Side-chain swaps in a minibinder against an IDEAL domain-containing protein

The target was an IDEAL domain-containing protein from Paenibacillus.

Target sequence: MEYRKLTIDEICRLEGFHEKIVVEKSVPLSGWFAGIMDIKLKDLSDGSIARLVRQNFHLKYVIPEAILRLSLNPLAGKHYEGELINAMNSVKNTFWENNSNVCKDIKKLLMKIENKEIDLPKDFNWYTEKEEQEFYEEVQKIITVLSTNLTN

Starting binder sequence: MSKYRYFFDDDFDEDDFDDDFDFDLDELDNILDAIDKVGEVLGVGLDEDEKKVTLYVKDPNGKKKILTFKTKDPLRVHRAALSNMRRRRKR

In silico complex, binder last:
């Protein structure tokens, strides 16, 4: 099954969530999530993918999409360059433990990014050397987390 | 010491800024959305110890404001400010 072509609503149903999302005005996340239910995974913005990852929503479907996007652009994100990579730090260890093949896939990708084997967008320039250093330090930190989960 | 950083545009003049707004938003996503709407970021200060990011902005009406965000994730907010400044330079 090609997950990218599923809507968020279809993914919810596949994961056993048959109830409609209740939008509560005191919980902005509920309104955001309701707003993407009819959008296909492949059509979500990088920001929405990163937000799903940060919330640990539907990671079985979302992480493979994130890997694809990062393979095309290591700086994928909406609010800042690297937002999608940074979101990987929010993934619960239980996901990595139960999905070791996906964990290996993203680790392999991040190692390529660390080694500069994947080009950054043309015309992109870091504002400072510190900004660049922090990005690659974050990549290394995530690789370390993934490695730890693979040896457990 | 090493946690305190500022970055300003070349023609920055702090004396031009006369408004100061404090934000204590609980979730990173809300702060990131707010930064998308502030206008042009002309300078940013980061205080990692106080978990505070200060933005020097020119709003869409041209008014210069100081916006302060207290956040559990000051490095990500700081990066969003830098990204705003970068997007402005590409015009």
């Amino acid at each position: 099954m090609e997950y990218r072509k599923l809507t968020i609503d279809e993914i919810c149903r596949l994961e056993g969530f048959h109830e409609k999302i209740v939008v509560e005005k005191s919980v902005p996340l509920s309104g955001w999530f309701a707003g993407i239910m009819d959008i296909k995974l492949k059509d979500l913005s990088d920001g929405s993918i990163a937000r799903l990852v940060r919330q640990n929503f539907h990671l079985k479907y979302v992480i493979p999409e994130a890997i694809l996007r990062l393979s095309l652009n290591p700086l994928a994100g909406k609010h800042y360059e690297g937002e999608l990579i940074n979101a990987m730090n929010s993934v619960k260890n239980t996901f990595w433990e139960n999905n070791s093949n996906v964990c290996k896939d993203i680790k392999k990708l991040l190692m390529k990014i660390e080694n500069k084997e994947i080009d950054l967008p043309k015309d992109f320039n870091w504002y400072t050397e510190k900004e660049e250093q922090e990005f690659y330090e974050e990549v290394q930190k995530i690789i370390t987390v993934l490695s730890t989960n693979l040896t457990n | 010491m090493s946690k305190y950083r500022y970055f300003f545009d070349d023609d920055f003049d702090e004396d031009d800024f006369d408004d100061d707004f404090d934000f204590d938003l609980d979730e990173l996503d809300n702060i990131l959305d707010a930064i998308d709407k502030v206008g042009e970021v002309l300078g940013v200060g980061l205080d990692e110890d106080e978990k505070k990011v200060t933005l020097y902005v020119k709003d869409p009406n041209g008014k210069k404001k100081i916006l302060t965000f207290k956040t559990k994730d000051p490095l990500r907010v700081h990066r969003a400010a830098l990204s705003n400044m970068r997007r402005r330079r590409k015009r």

All structures and outcomes described here were computed, and none was measured in an experiment.

The first design carried Y6Q+N30D. Binder Y6, on strand 1, had no stable target contact, and N30, on helix 1, only grazed target P28. Applied to this binder, the pair was predicted to benefit binding. Neither new residue added a contact, so the interface did not explain the gain. This design became the template, the running best on which further swaps were made.

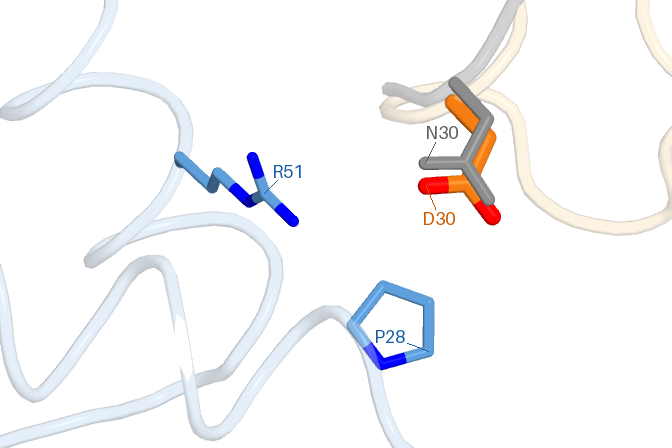
N30D near target P28 and R51, with the old side chain gray, the new one orange and target residues blue. Throughout, dashed lines are the polar contacts of just the one model drawn; the text goes by what most predictions agree on, which may be fewer bonds.

A80E+R87H+R89Q altered helix 2, where A80 brushed target H79 and Y80, R87 hydrogen-bonded to the backbone of target K78, and R89 lay against target Y127. With these swaps in place, predicted binding fell sharply. No reliable complex emerged, which left the cause unresolved.

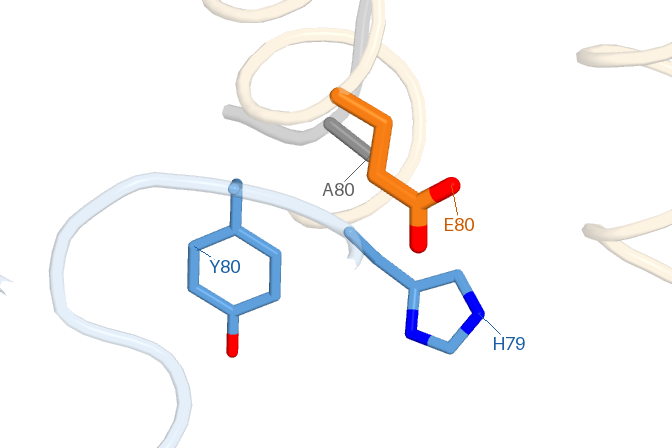
A80E with target H79 and Y80.

R76Q replaced a helix 2 arginine that rested on target Y80 and N86 and formed a salt bridge with E138. For this variant, the computed affinity improved, and it became the template. The glutamine kept the Y80 contact, while binder R79 took over the bridge to E138. Two neighboring arginines may have been more positive charge than this site needed.

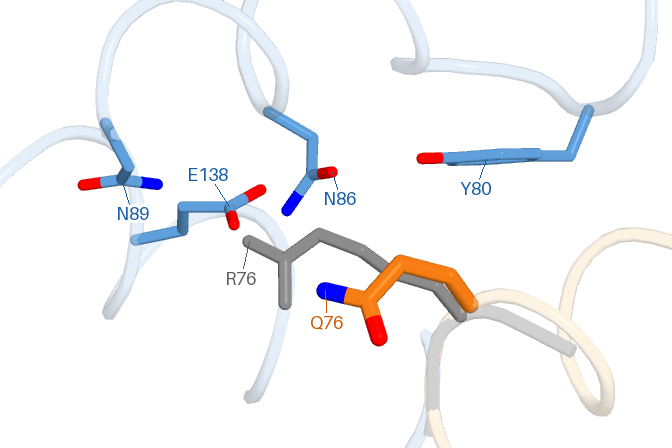
R76Q with target Y80, N86, N89 and E138.

F8D+L75I+A80M changed a loop residue without steady target contact and two helix 2 residues, L75 just reaching target E134 and A80 just reaching H79 and Y80. The combination was predicted to help binding and was carried forward. I75 now packed against target E134, and M80 against H79. On strand 1, binder Y4 met target K130 and Q6 met Y127 and T128, while binder R5 and F7 lost their contacts. Closer packing by helix 2 plausibly helped, but no swap was tested alone.

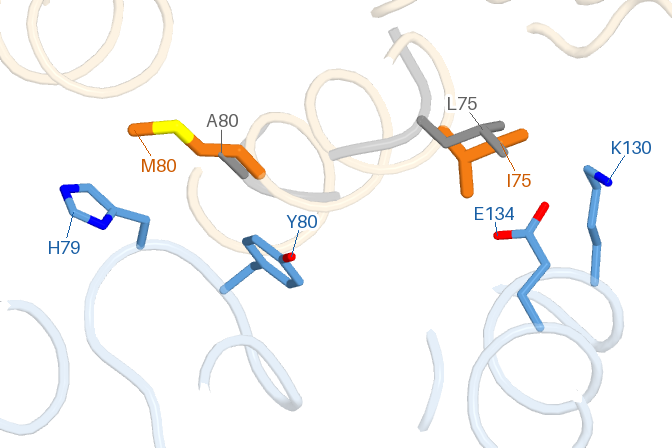
A80M and L75I with target H79, Y80, K130 and E134.

Next came D33P+S83Q+R89Y. Binder D33 formed a salt bridge with target R51, S83 touched Y80 and hydrogen-bonded to E81, and R89 lay against Y127 and hydrogen-bonded to it. With these swaps, modelled binding dropped steeply, and the binder could not be placed with confidence. Proline may have disrupted helix 1, or glutamine may have crowded the serine's site.

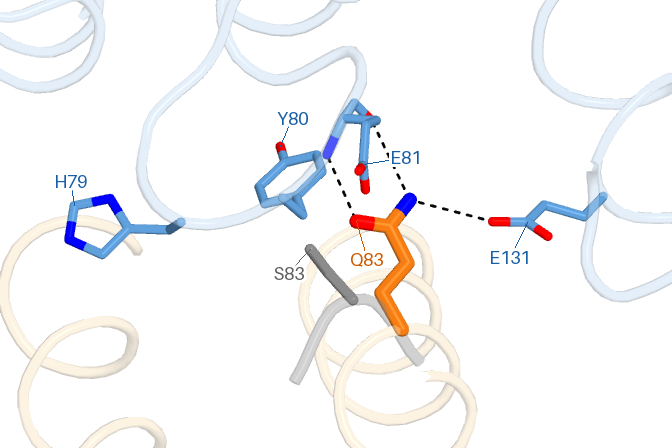
S83Q with target H79, Y80, E81 and E131.

I75V+R79F+R89D replaced three helix 2 residues. I75 contacted target E134, R89 contacted Y127, and R79 engaged Y80, the E81 backbone and E138. The predicted affinity of this variant declined. V75 kept its contact, D89 scarcely reached Y127, and F79 spread across target Y80, E131, E134 and F135. The broader packing perhaps failed to repay the lost salt bridge and hydrogen bonds.

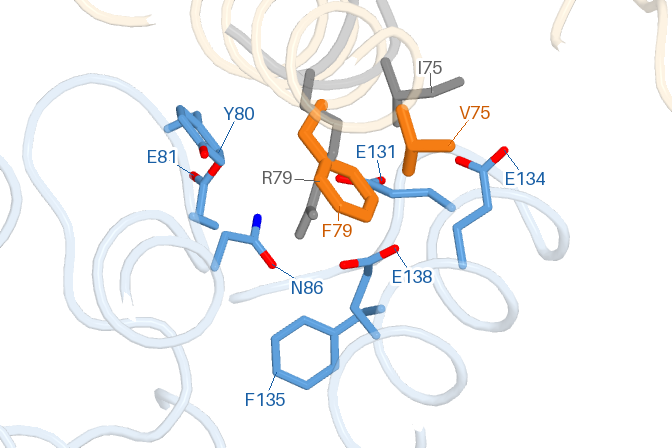
R79F and I75V with target Y80, E81, N86, E131, E134, F135 and E138.

R87I changed a helix 2 arginine that, in this template, only skimmed target K78 and H79. This single swap was predicted to be strongly detrimental to binding. The isoleucine made no lasting target contact, but losing such faint contacts did not account for so large an effect.

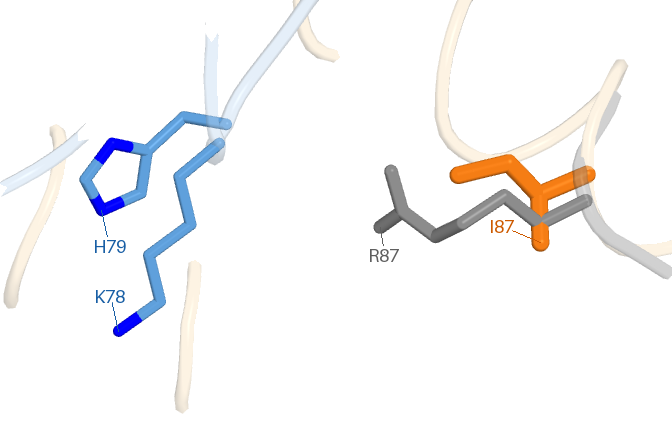
R87I with target K78 and H79.

I75E+M80A+S83K involved binder I75 against target E134, M80 against H79, and S83 against Y80 and E81. With the three in place, computed binding fell far below the template's. K83 formed a salt bridge with target E81, but A80 made only faint contact and E75 sat close to the like-charged E134. Repulsion and lost packing may have outweighed the new bridge.

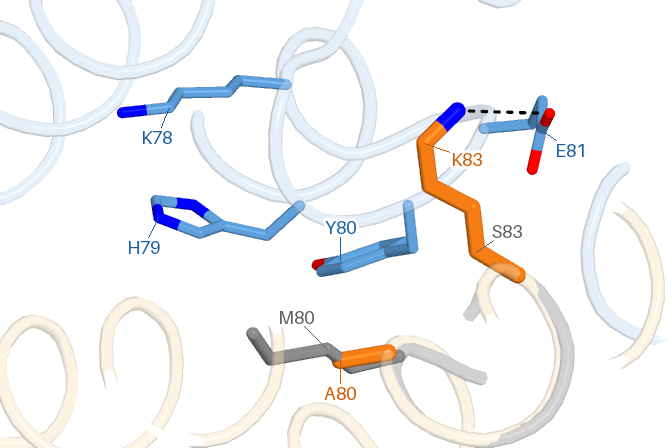
S83K and M80A with target K78, H79, Y80 and E81.

A34I+G45V+P74A changed positions in helix 1, strand 3 and helix 2, none in steady contact with the target. For this variant, the predicted affinity improved, and it became the template. The new residues made no steady contact either. A more stable fold was a possible reason, since valine generally suits strands better than glycine does, and alanine suits most helical positions better than proline.

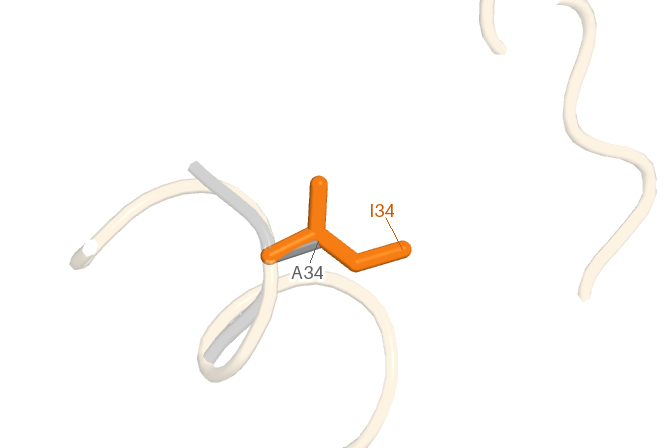
A34I, with no target residue near enough to be drawn.

In D30G+Q76S+H78A, only binder Q76 had stable target contacts, with Y80 and N86. Applied to the template, the set was predicted to harm binding severely. S76 hydrogen-bonded to target Y80 but no longer reached N86, and the contacts of binder Q6 with T128 and I75 with E134 disappeared. Thinner packing, or a helix loosened by glycine, could have been responsible.

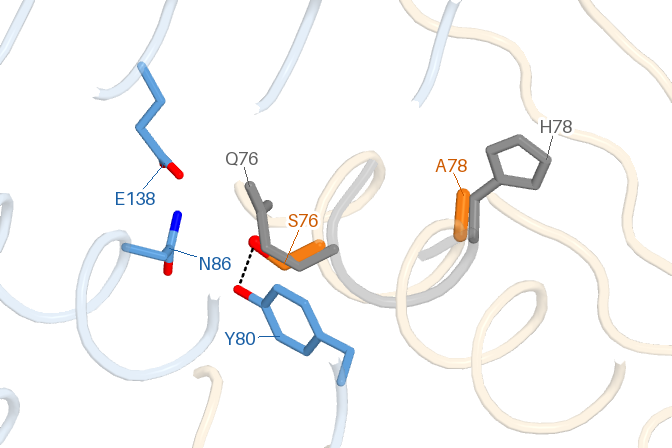
Q76S and H78A with target Y80, N86 and E138.

D30E+L32F+R86N followed. Binder D30 had no steady partner, L32 on helix 1 touched target H79, and R86 on helix 2 bridged to E81 and E131 while contacting F124 and the N125 backbone. With these swaps, predicted binding stayed about level. The asparagine lost both salt bridges but kept the backbone hydrogen bond and met target Y127, while F32 added packing against Y80. Gains and losses may have cancelled.

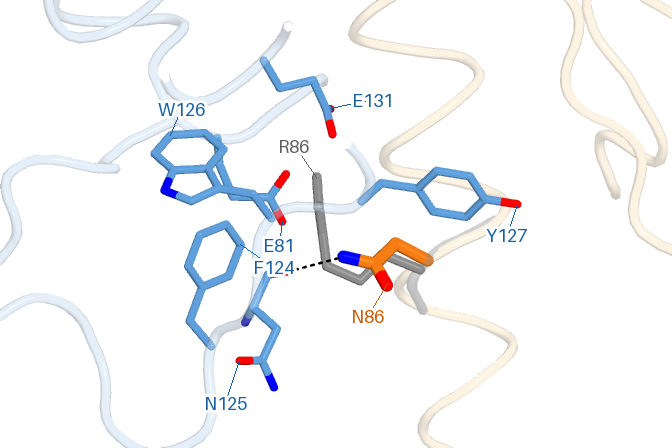
R86N with target E81, F124, N125, W126, Y127 and E131.

L28I altered a helix 1 leucine in glancing contact with target R54 and N86. The modelled affinity held roughly steady. Isoleucine still brushed R54, suggesting that this peripheral position accepted either shape. The template was unchanged.

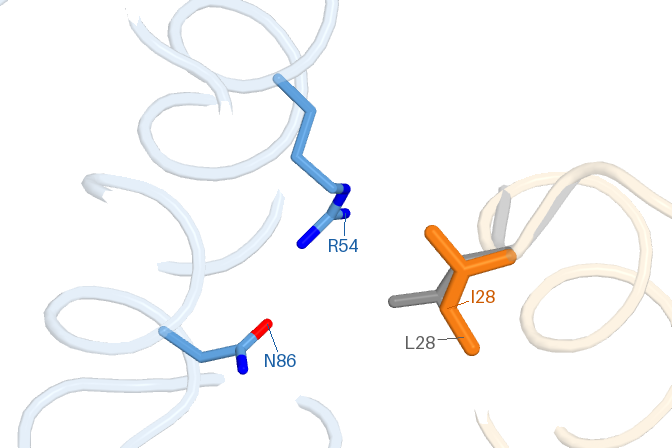
L28I with target R54 and N86.

D30F+E48N+M85P spanned both helices and a loop. Binder D30 lacked a stable contact, E48 paired with target K130 while lying near the like-charged E134, and M85 rested on Y127. Together the swaps were predicted to be highly unfavorable for binding, and no dependable binding mode was found. Proline within helix 2 was a plausible cause, though it was not isolated.

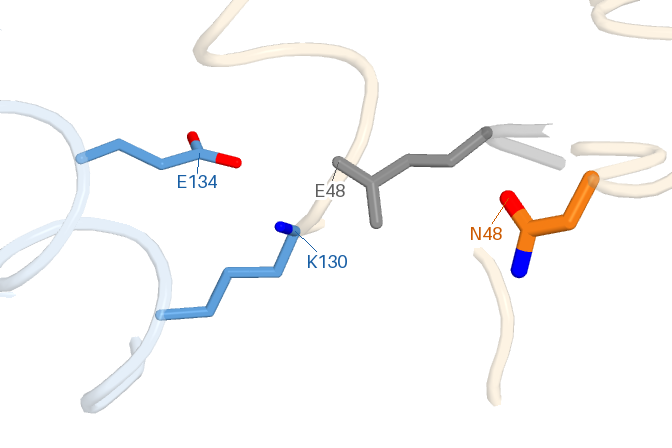
E48N, laid onto the template's pose, with target K130 and E134.

R89L replaced the arginine lying against target Y127 near the end of helix 2. With leucine there, expected binding remained about the same, and the swap was not retained. Leucine also packed against Y127, which suggested that this contact did not require a positive charge.

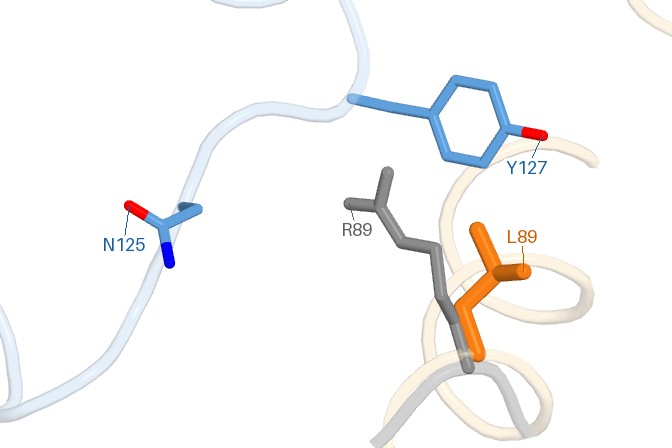
R89L with target N125 and Y127.

D29E+E48W+R89F changed three charged residues. Binder D29 bridged to target R51 and R54 and hydrogen-bonded to Q55, E48 paired with K130, and R89 touched Y127. For this variant, the predicted affinity declined greatly. E29 kept both bridges but lost Q55, W48 had no steady contact, and F89 stayed on Y127. Binder I75 also lost its contact with target E134. The missing polar interactions may have contributed.

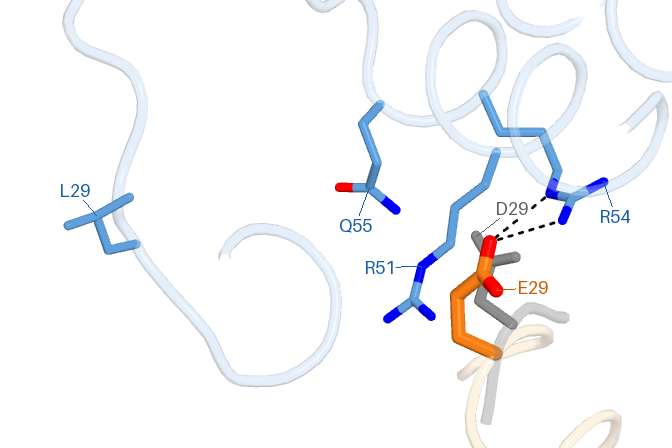
D29E with target L29, R51, R54 and Q55.

The best design overall carried Y6Q+F8D+N30D+A34I+G45V+P74A+L75I+R76Q+A80M. It was predicted to bind far better than the starting binder, through a confidently modelled interface.

Final binder sequence: MSKYRQFDDDDFDEDDFDDDFDFDLDELDDILDIIDKVGEVLGVVLDEDEKKVTLYVKDPNGKKKILTFKTKDAIQVHRMALSNMRRRRKR

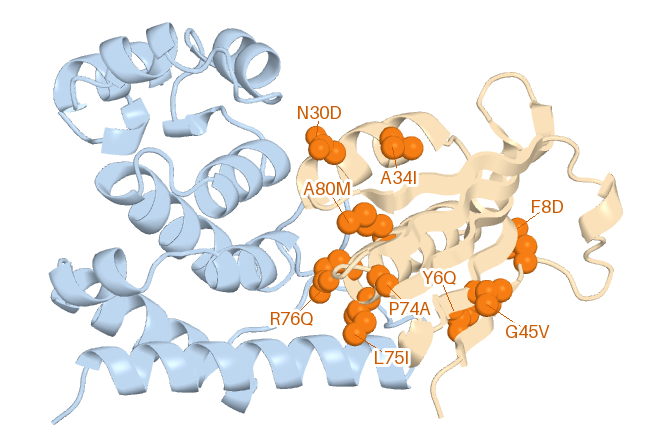
The final complex, with the target pale blue, the binder pale orange and side chains that differ from the start as orange spheres.

The predictions favored a binder whose helix 2 carried most of the interface. Nonpolar I75, M80, L82 and M85 covered target E134, H79, Y80 and Y127, while neutral, polar Q76 and small S83 sat against Y80. Binder arginines 79 and 86 met target E138, E81 and E131, although R86 was replaceable alongside other swaps. Arginine was strongly preferred over isoleucine at binder position 87 despite its sparse contacts, whereas position 89 accepted arginine or leucine. Acidic binder residues D29, D33, D36 and E48 complemented target R51, R54, K78 and K130, and binder Y4 and Q6 added packing from strand 1. The set I34, V45 and A74 was favored without steady target contact. On the evidence of combined swaps only, the predictions disfavored proline or glycine within the helices, an acidic side chain at position 75 facing target E134, and aromatic replacements for the salt-bridging binder residues R79 and E48.